# Substitutions in a minibinder against a Puniceicoccales PD(D/E)XK endonuclease domain-containing protein

Target sequence: MKESMVNLSWENQLACWLQRSGWEVFWPLSDVGQKTDFLISDGKNFYRIQVKALAANSFKTTTPNKWGRQKPKCDYVIVILKGCGQGICFKATDATSLTVNLNTVKGHKFKQTHSEFIKAFNKT

Starting binder, 67 residues: MSEERVRELLEGAASFIVREAPGASEEERRLFRESLERVARRHGIRNPDIVLEVYRRFLEALAEARQ

Modelled complex:
């Protein structure tokens, strides 16, 4: 009687919040066993979502992009900063790394709640 | 959502994956099938043939895209 550890991951949480907000969610497009990526739709368009859950506990951190210098494998990246209770939504780019800086607002940041996430995602 | 619109949604998702991620593994294909079933259930579609037919065509299209 225990849920899979996957059900406790941030990928599942974000997918649930999107689904509860009216998005259709399809799994998976990910490299199974490495990350969970998923596909969402508003009934007209489809978007690939990649989630990065980082252990940063500061306002600035950098993480490599797996596809850098290549066509992005997703449309949106959602970053969860586990140490500071914040997240950021970005459109994917071909840059070799992703720098998260909460002070310079390159993406749309959110507190880690359903409503705050959805507001930020909808602005992206 | 009507049964026909749900079918179109599922077909759209399948076409998107064939176009954008033709290298999907066997496990990824199974998880996608589960997603199709879940979405169909959310919209009240109980006819299993809709998902099965979309999935069958998906596998055929995927195999051709890999060649």
């Amino acid at each position: 009687m225990k849920e899979s550890m996957v059900n406790l991951s941030w990928e599942n949480q974000l997918a649930c919040w999107l689904q509860r907000s009216g998005w259709e969610v399809f799994w998976p497009l990910s490299d199974v066993g490495q990350k969970t990526d998923f596909l969402i739709s508003d009934g007209k368009n489809f978007y690939r979502i990649q989630v990065k859950a980082l252990a940063a506990n500061s306002f600035k951190t950098t993480t490599p992009n797996k596809w850098g210098r290549q066509k992005p494998k997703c449309d949106y990246v959602i970053v969860i900063l586990k140490g500071c209770g914040q997240g950021i939504c970005f459109k994917a780019t071909d840059a070799t790394s992703l720098t998260v800086n909460l002070n310079t607002v390159k993406g749309h940041k959110f507190k880690q709640t359903h409503s705050e996430f959805i507001k930020a995602f909808n602005k992206t | 959502m009507s049964e026909e619109r749900v079918r179109e949604l599922l077909e759209g998702a399948a076409s998107f994956i064939v176009r954008e991620a033709p290298g999907a593994s066997e496990e990824e294909r199974r998880l996608f099938r589960e997603s199709l079933e879940r979405v169909a259930r959310r919209h009240g579609i109980r006819n299993p043939d809709i998902v099965l037919e979309v999935y069958r065509r998906f596998l055929e299209a995927l195999a051709e895209a890999r060649q």

The site was a patch of target strands carrying Glu24, Phe26, Leu39, Phe46 and Arg48, bordered by the target's Trp27–Pro28 loop. The binder's first two helices lay across it. All structures and outcomes here are model predictions, untested by experiment.

Each step modified the baseline, meaning the best design so far. Residues belong to the binder unless assigned to the target.

## Step 1: G12F, F32M, S35L

Carrying G12F, F32M and S35L, the binder was probably far weaker than the baseline. No reliable pose emerged. Gly12 had grazed target Phe46, while Phe32 and Ser35 had packed against target Phe26 and hydrogen-bonded to the backbone of target Trp27. Leucine lacks serine's hydroxyl, but any of the three could have been responsible.

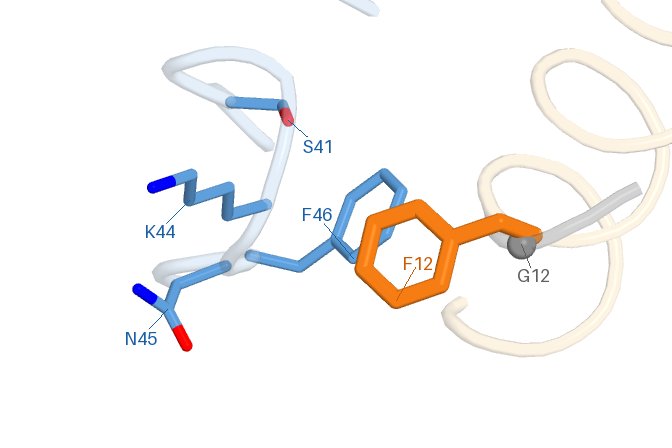
G12F overlaid on the baseline pose near target Ser41 and Phe46, with the old side chain gray, the new one orange and target residues blue. Dashes in these pictures mark polar contacts in a single prediction; the description keeps to bonds found in a majority of the models.

## Step 2: G12V, E27K, F32G

According to the prediction, G12V, E27K and F32G made the binder much worse at holding the target. The model could not place it confidently. Glu27 had only brushed target Val32, so likelier causes were stripping away the Phe32 ring or crowding target Phe46 with valine.

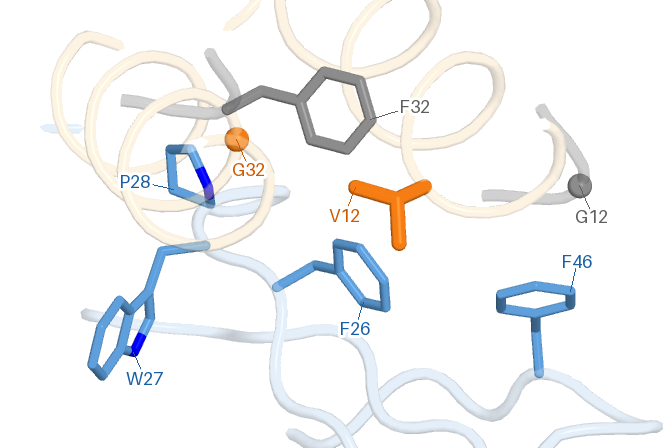
F32G and G12V overlaid on the baseline pose, with target Phe26, Trp27 and Phe46.

## Step 3: A13D, R42K

As a variant of the baseline, A13D with R42K was predicted to bind far more weakly. Its docking was uncertain. Ala13 had sat against target Phe26 and Phe46, where burying a carboxylate should be costly. Lysine kept the charge of Arg42, though perhaps not the geometry of its salt bridge to target Glu24.

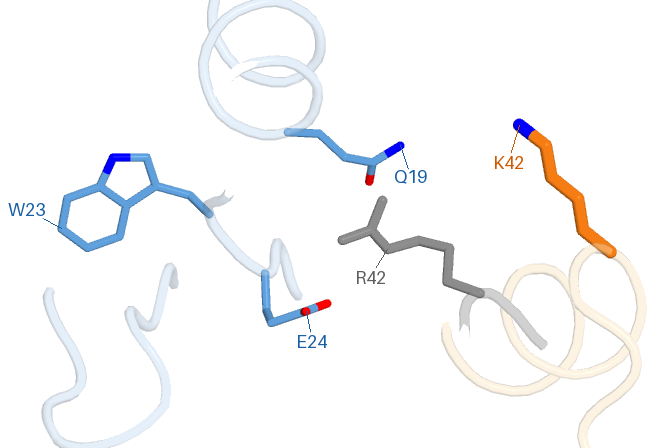
R42K overlaid on the baseline pose, with target Gln19, Trp23 and Glu24.

## Step 4: G12Y, A13Y, L31M

With G12Y, A13Y and L31M, the binder was probably much weaker. No convincing complex formed. Two tiny residues facing target Phe46 became large aromatics, which may have held helix 1 off the surface. Leu31, previously against target Pro28, changed more conservatively.

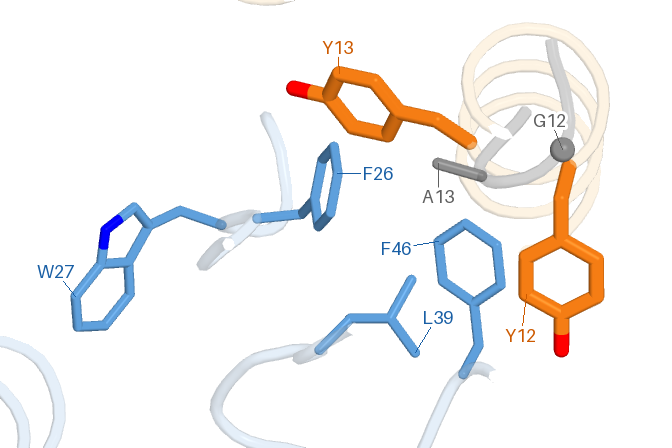
A13Y and G12Y with target Phe26, Leu39 and Phe46.

## Step 5: G12L, F32D

In the prediction, G12L and F32D left the binder far worse at holding on. Again there was no dependable pose. Aspartate put a charge where a ring had met target Phe26, a poor chemical match, and leucine added bulk near target Phe46.

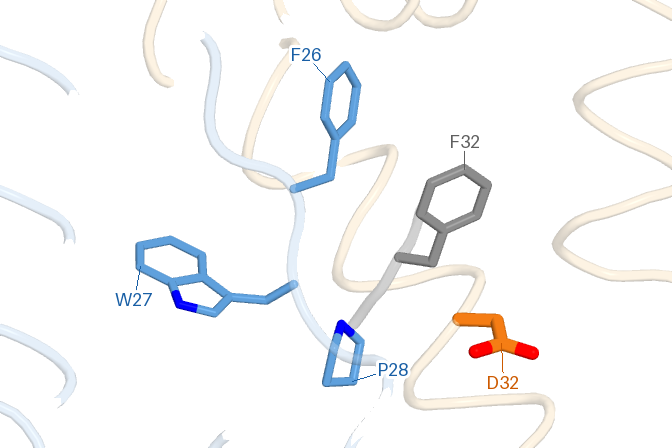
F32D overlaid on the baseline pose, with target Phe26, Trp27 and Pro28.

## Step 6: A13Y, R38I

The A13Y, R38I variant was a weaker binder in the model. It docked in a shifted position. Tyr13 kept alanine's partners and reached target Leu39, while Ile38 only skimmed target Trp27, where arginine had packed. Arg42 gained a hydrogen bond to the backbone of target Val25.

However, Leu10 and Phe32 lost target Phe26, and Ile17 lost target Leu39. The tyrosine plausibly acted as a wedge, making its own contact at its neighbours' expense.

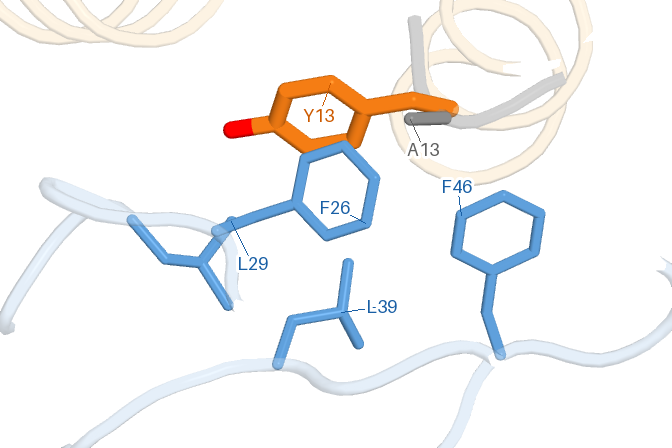
A13Y with target Phe26, Leu39 and Phe46.

## Step 7: E28S, F32Y, S35N

Carrying E28S, F32Y and S35N, the binder was probably far weaker. The model settled on no pose. Removing Glu28 should have eased repulsion from target Asp31, but any benefit was hidden. The extra hydroxyl at 32 or the larger amide at 35 may have fitted poorly around target Phe26 and Trp27.

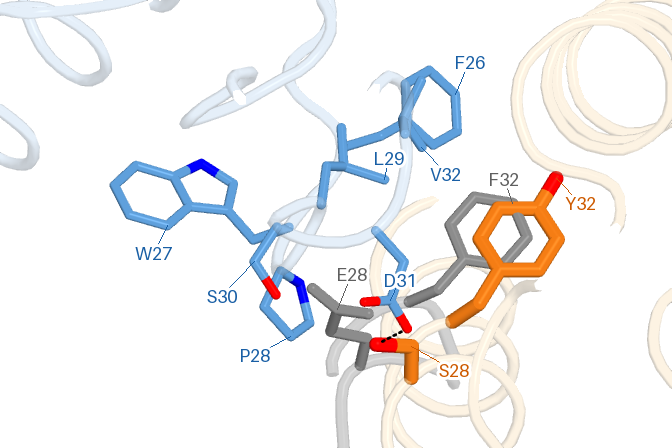
E28S and F32Y with the target stretch from Phe26 to Val32.

## Step 8: A13K, E28Q

According to the prediction, A13K and E28Q greatly weakened the binder's hold. Its placement was unreliable. Glutamine also removed the like charge near target Asp31, but lysine, long and charged, seemed ill suited to alanine's spot against two target phenylalanines. The original design remained the baseline.

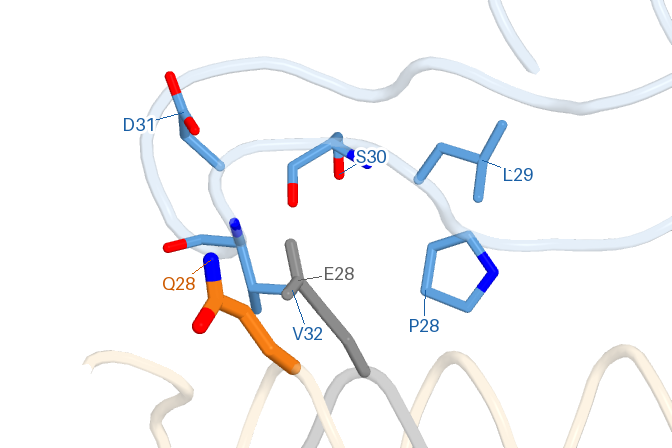
E28Q overlaid on the baseline pose, with target Pro28, Ser30 and Asp31.

## Step 9: F16V, A21N

As a variant of the baseline, F16V with A21N was a stronger predicted binder, and both substitutions were carried forward. Val16 still packed on target Leu39 and Phe46 but gave up the ring's contact with target Arg48. Asn21 brushed target Leu29, where alanine had no steady partner, and Ile17 lost target Leu39. These contacts did not readily explain the gain.

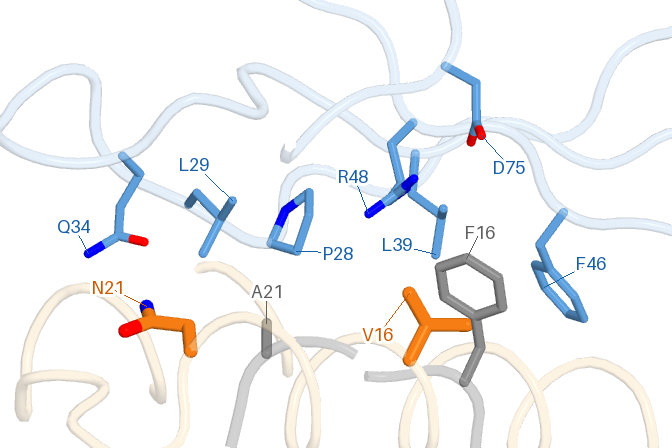
F16V and A21N with target Leu29, Leu39, Phe46 and Arg48.

## Step 10: G12S, N21L

With G12S and N21L, the binder was probably much weaker than the new baseline. No trustworthy pose was found. Both original residues had made only glancing contacts, with target Phe46 and Leu29 respectively, so the interface offered little explanation.

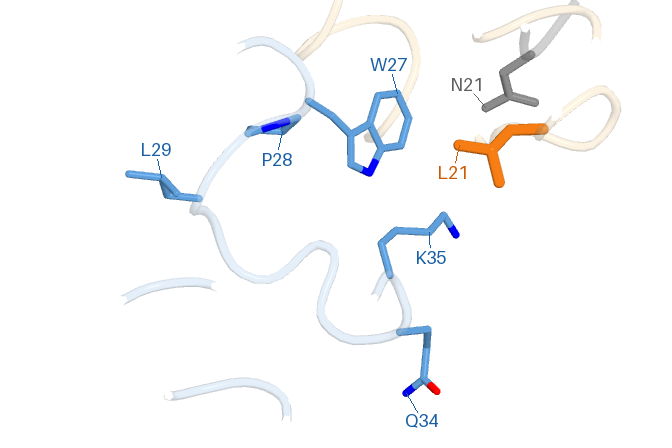
N21L with target Pro28, Leu29 and Lys35.

## Step 11: G12S, V16L

By the prediction, G12S and V16L made the binder no better or worse at holding the target, so the baseline stayed. Ser12 packed on target Phe46, and Leu16 kept valine's partners. Leu9 traded target Glu24 for target Gly43, while Val39 picked up target Glu24.

Position 12 could evidently accommodate serine here, which cast suspicion on N21L in step 10. Leucine there may have disturbed the binder's loop.

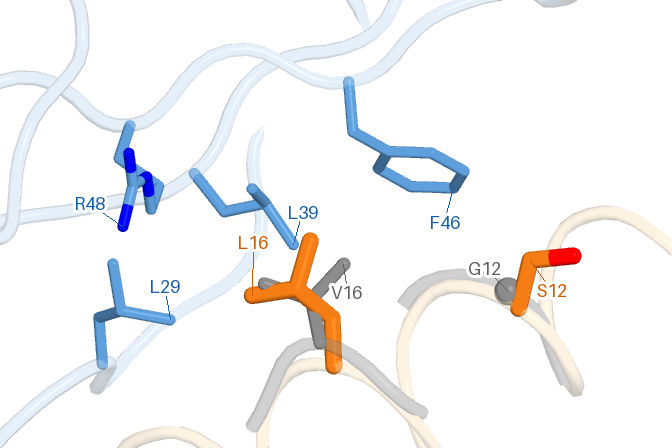
V16L and G12S with target Leu39, Phe46 and Arg48.

## Step 12: L9V, S25T

The L9V, S25T variant was computed to be a stronger binder and became the baseline. Val9 retained target Phe26 and Phe46 and exchanged target Glu24 for target Gly43, while Val39 gained target Glu24. The shorter side chain may have let the helix sit closer, although step 11 showed similar exchanges without benefit. Loop position 25 had no steady target contact either way, but could have acted indirectly.

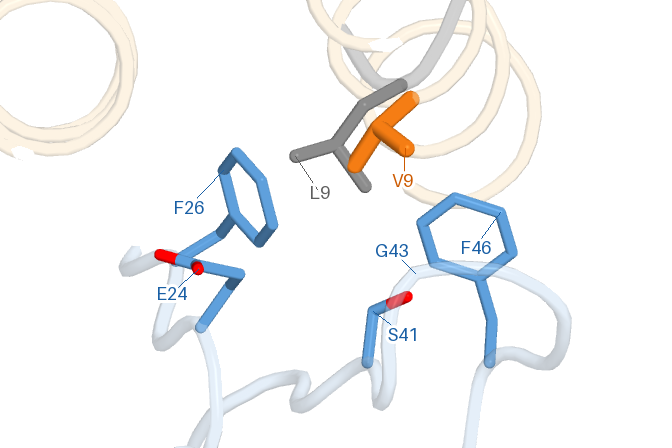
L9V with target Glu24, Phe26, Gly43 and Phe46.

## Step 13: G23M, E28S, L31M

Carrying G23M, E28S and L31M, the binder was probably far weaker. It could not be docked with confidence. Glu28 by now packed on target Pro28 and Ser30, which serine might not reach, and Leu31 only grazed target Trp27. Gly23 made no steady contact, but replacing a loop glycine can strain a turn.

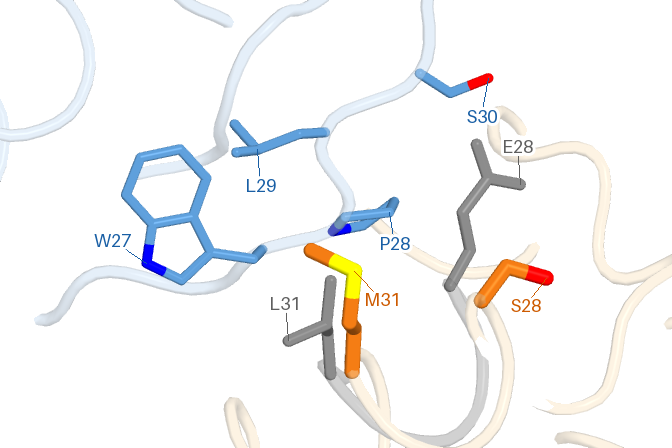
E28S and L31M overlaid on the baseline pose, with target Trp27, Pro28 and Ser30.

## Step 14: I17V, E28V

According to the prediction, I17V and E28V made the binder much worse at gripping the target. No clear pose resulted. Both original residues had rested on target Pro28, so shortening them together may have loosened that edge. Valine also favours helices less than glutamate does.

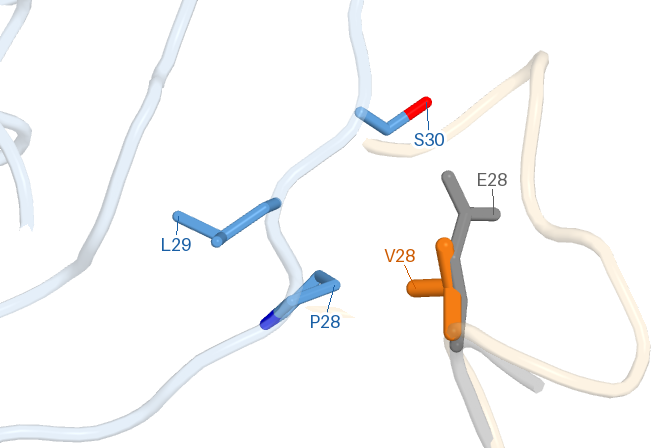
E28V overlaid on the baseline pose, with target Pro28, Leu29 and Ser30.

## Step 15: R5H, F32N

As a variant of the baseline, R5H with F32N was expected to bind far more weakly. The pose was again uncertain. Arg5 had only lightly touched target Gly43, making the loss of Phe32's packing against target Phe26 the likelier cause.

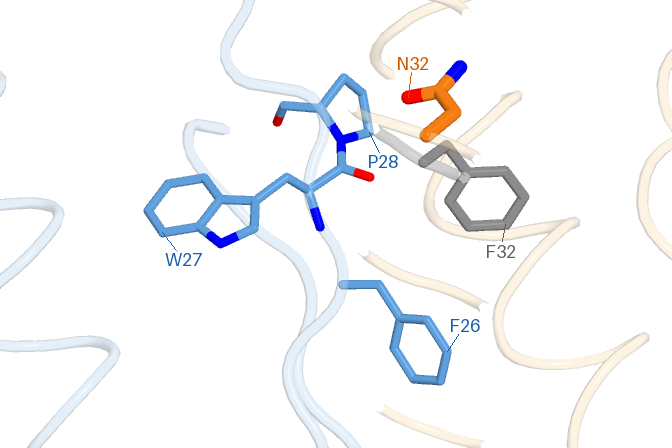
F32N overlaid on the baseline pose, with target Phe26, Trp27 and Pro28.

## Step 16: V9L, E28F

With V9L and E28F, the binder was probably much weaker. The pose shifted: Leu9 kept only target Phe46, and Phe28 met target Leu29 instead of target Pro28 and Ser30. Arg38 lost the hydrogen bonds it had been making to target Gln19 and the backbone of target Val25. Earlier baselines had accommodated Leu9, so the bulky ring more likely caused the displacement.

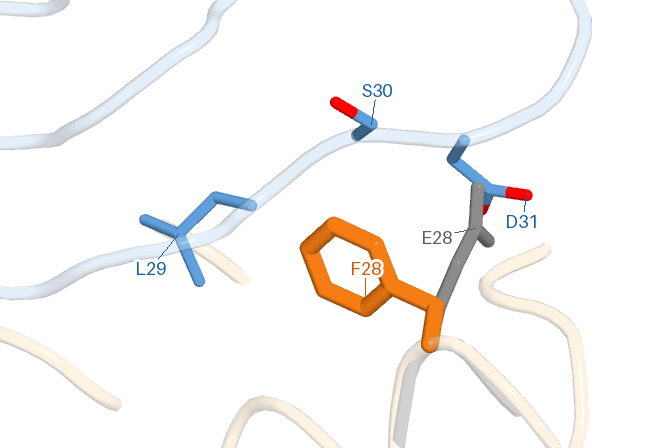
E28F with target Leu29, Ser30 and Asp31, the old binder overlaid on the new pose.

## Step 17: I17M, E28D, F58Y

In the prediction, I17M, E28D and F58Y made the binder better at holding the target, and all three were kept. Where isoleucine had packed only on target Pro28, Met17 reached target Phe26, Trp27, Pro28, Leu29 and Leu39. Its long, flexible side chain plausibly filled this hydrophobic hollow, though it was not tested alone. Asp28 kept target Pro28 but lost target Ser30, and position 58, on helix 3, still had no steady contact.

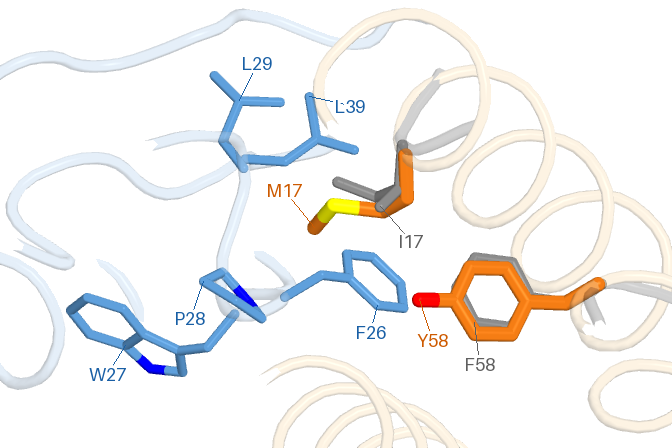
I17M and F58Y with target Phe26, Trp27, Pro28, Leu29 and Leu39.

## Step 18: R5Y, L10M

The R5Y, L10M variant was a far weaker binder in the model. Tyr5 merely packed on target Gly43, whose backbone Arg5 had by then been hydrogen-bonding. Met10 lost leucine's contact with target Phe26, and Arg38 lost its bonds to target Gln19 and Val25. The damage thus appeared to spread to helix 2.

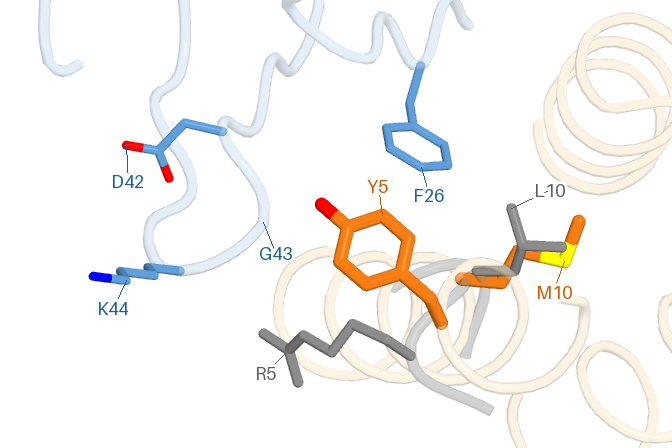
R5Y and L10M with target Phe26, Asp42 and Gly43.

## The resulting design

The best design came from step 17 and carried L9V, F16V, I17M, A21N, S25T, E28D and F58Y. It was predicted to bind far better than the start, with a confidently modelled interface.

Final sequence: MSEERVREVLEGAASVMVRENPGATEEDRRLFRESLERVARRHGIRNPDIVLEVYRRYLEALAEARQ

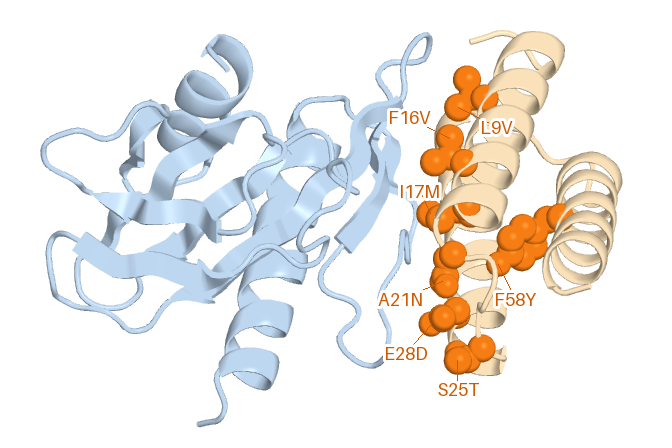
The final complex, with the target pale blue, the binder pale orange and side chains differing from the start as orange spheres.

## What the predictions favor for this target

The predictions favored a close hydrophobic fit around target Phe26, supplied by Val9, Leu10, Ala13, Met17, Phe32, Leu36 and Val39. Over target Phe46, they favored compact residues: valine at 9, glycine or serine at 12, alanine at 13, and valine or leucine at 16. Position 17 seemed to reward a long, flexible nonpolar side chain.

Polar contacts ringed this core. Glu20 paired with target Arg48, and Arg42 and His43 engaged target Glu24. Arg38 bonded to target Gln19, while Arg5, Ser35 and Arg38 offered hydrogen bonds to the target's backbone. Only acidic residues at 28 appeared in the favored designs.

The predictions argued against bulk at 12, 13 or 28, charge at 13, and any tested replacement of Phe32. Because substitutions always came in groups, these preferences remain inferences from recurring patterns.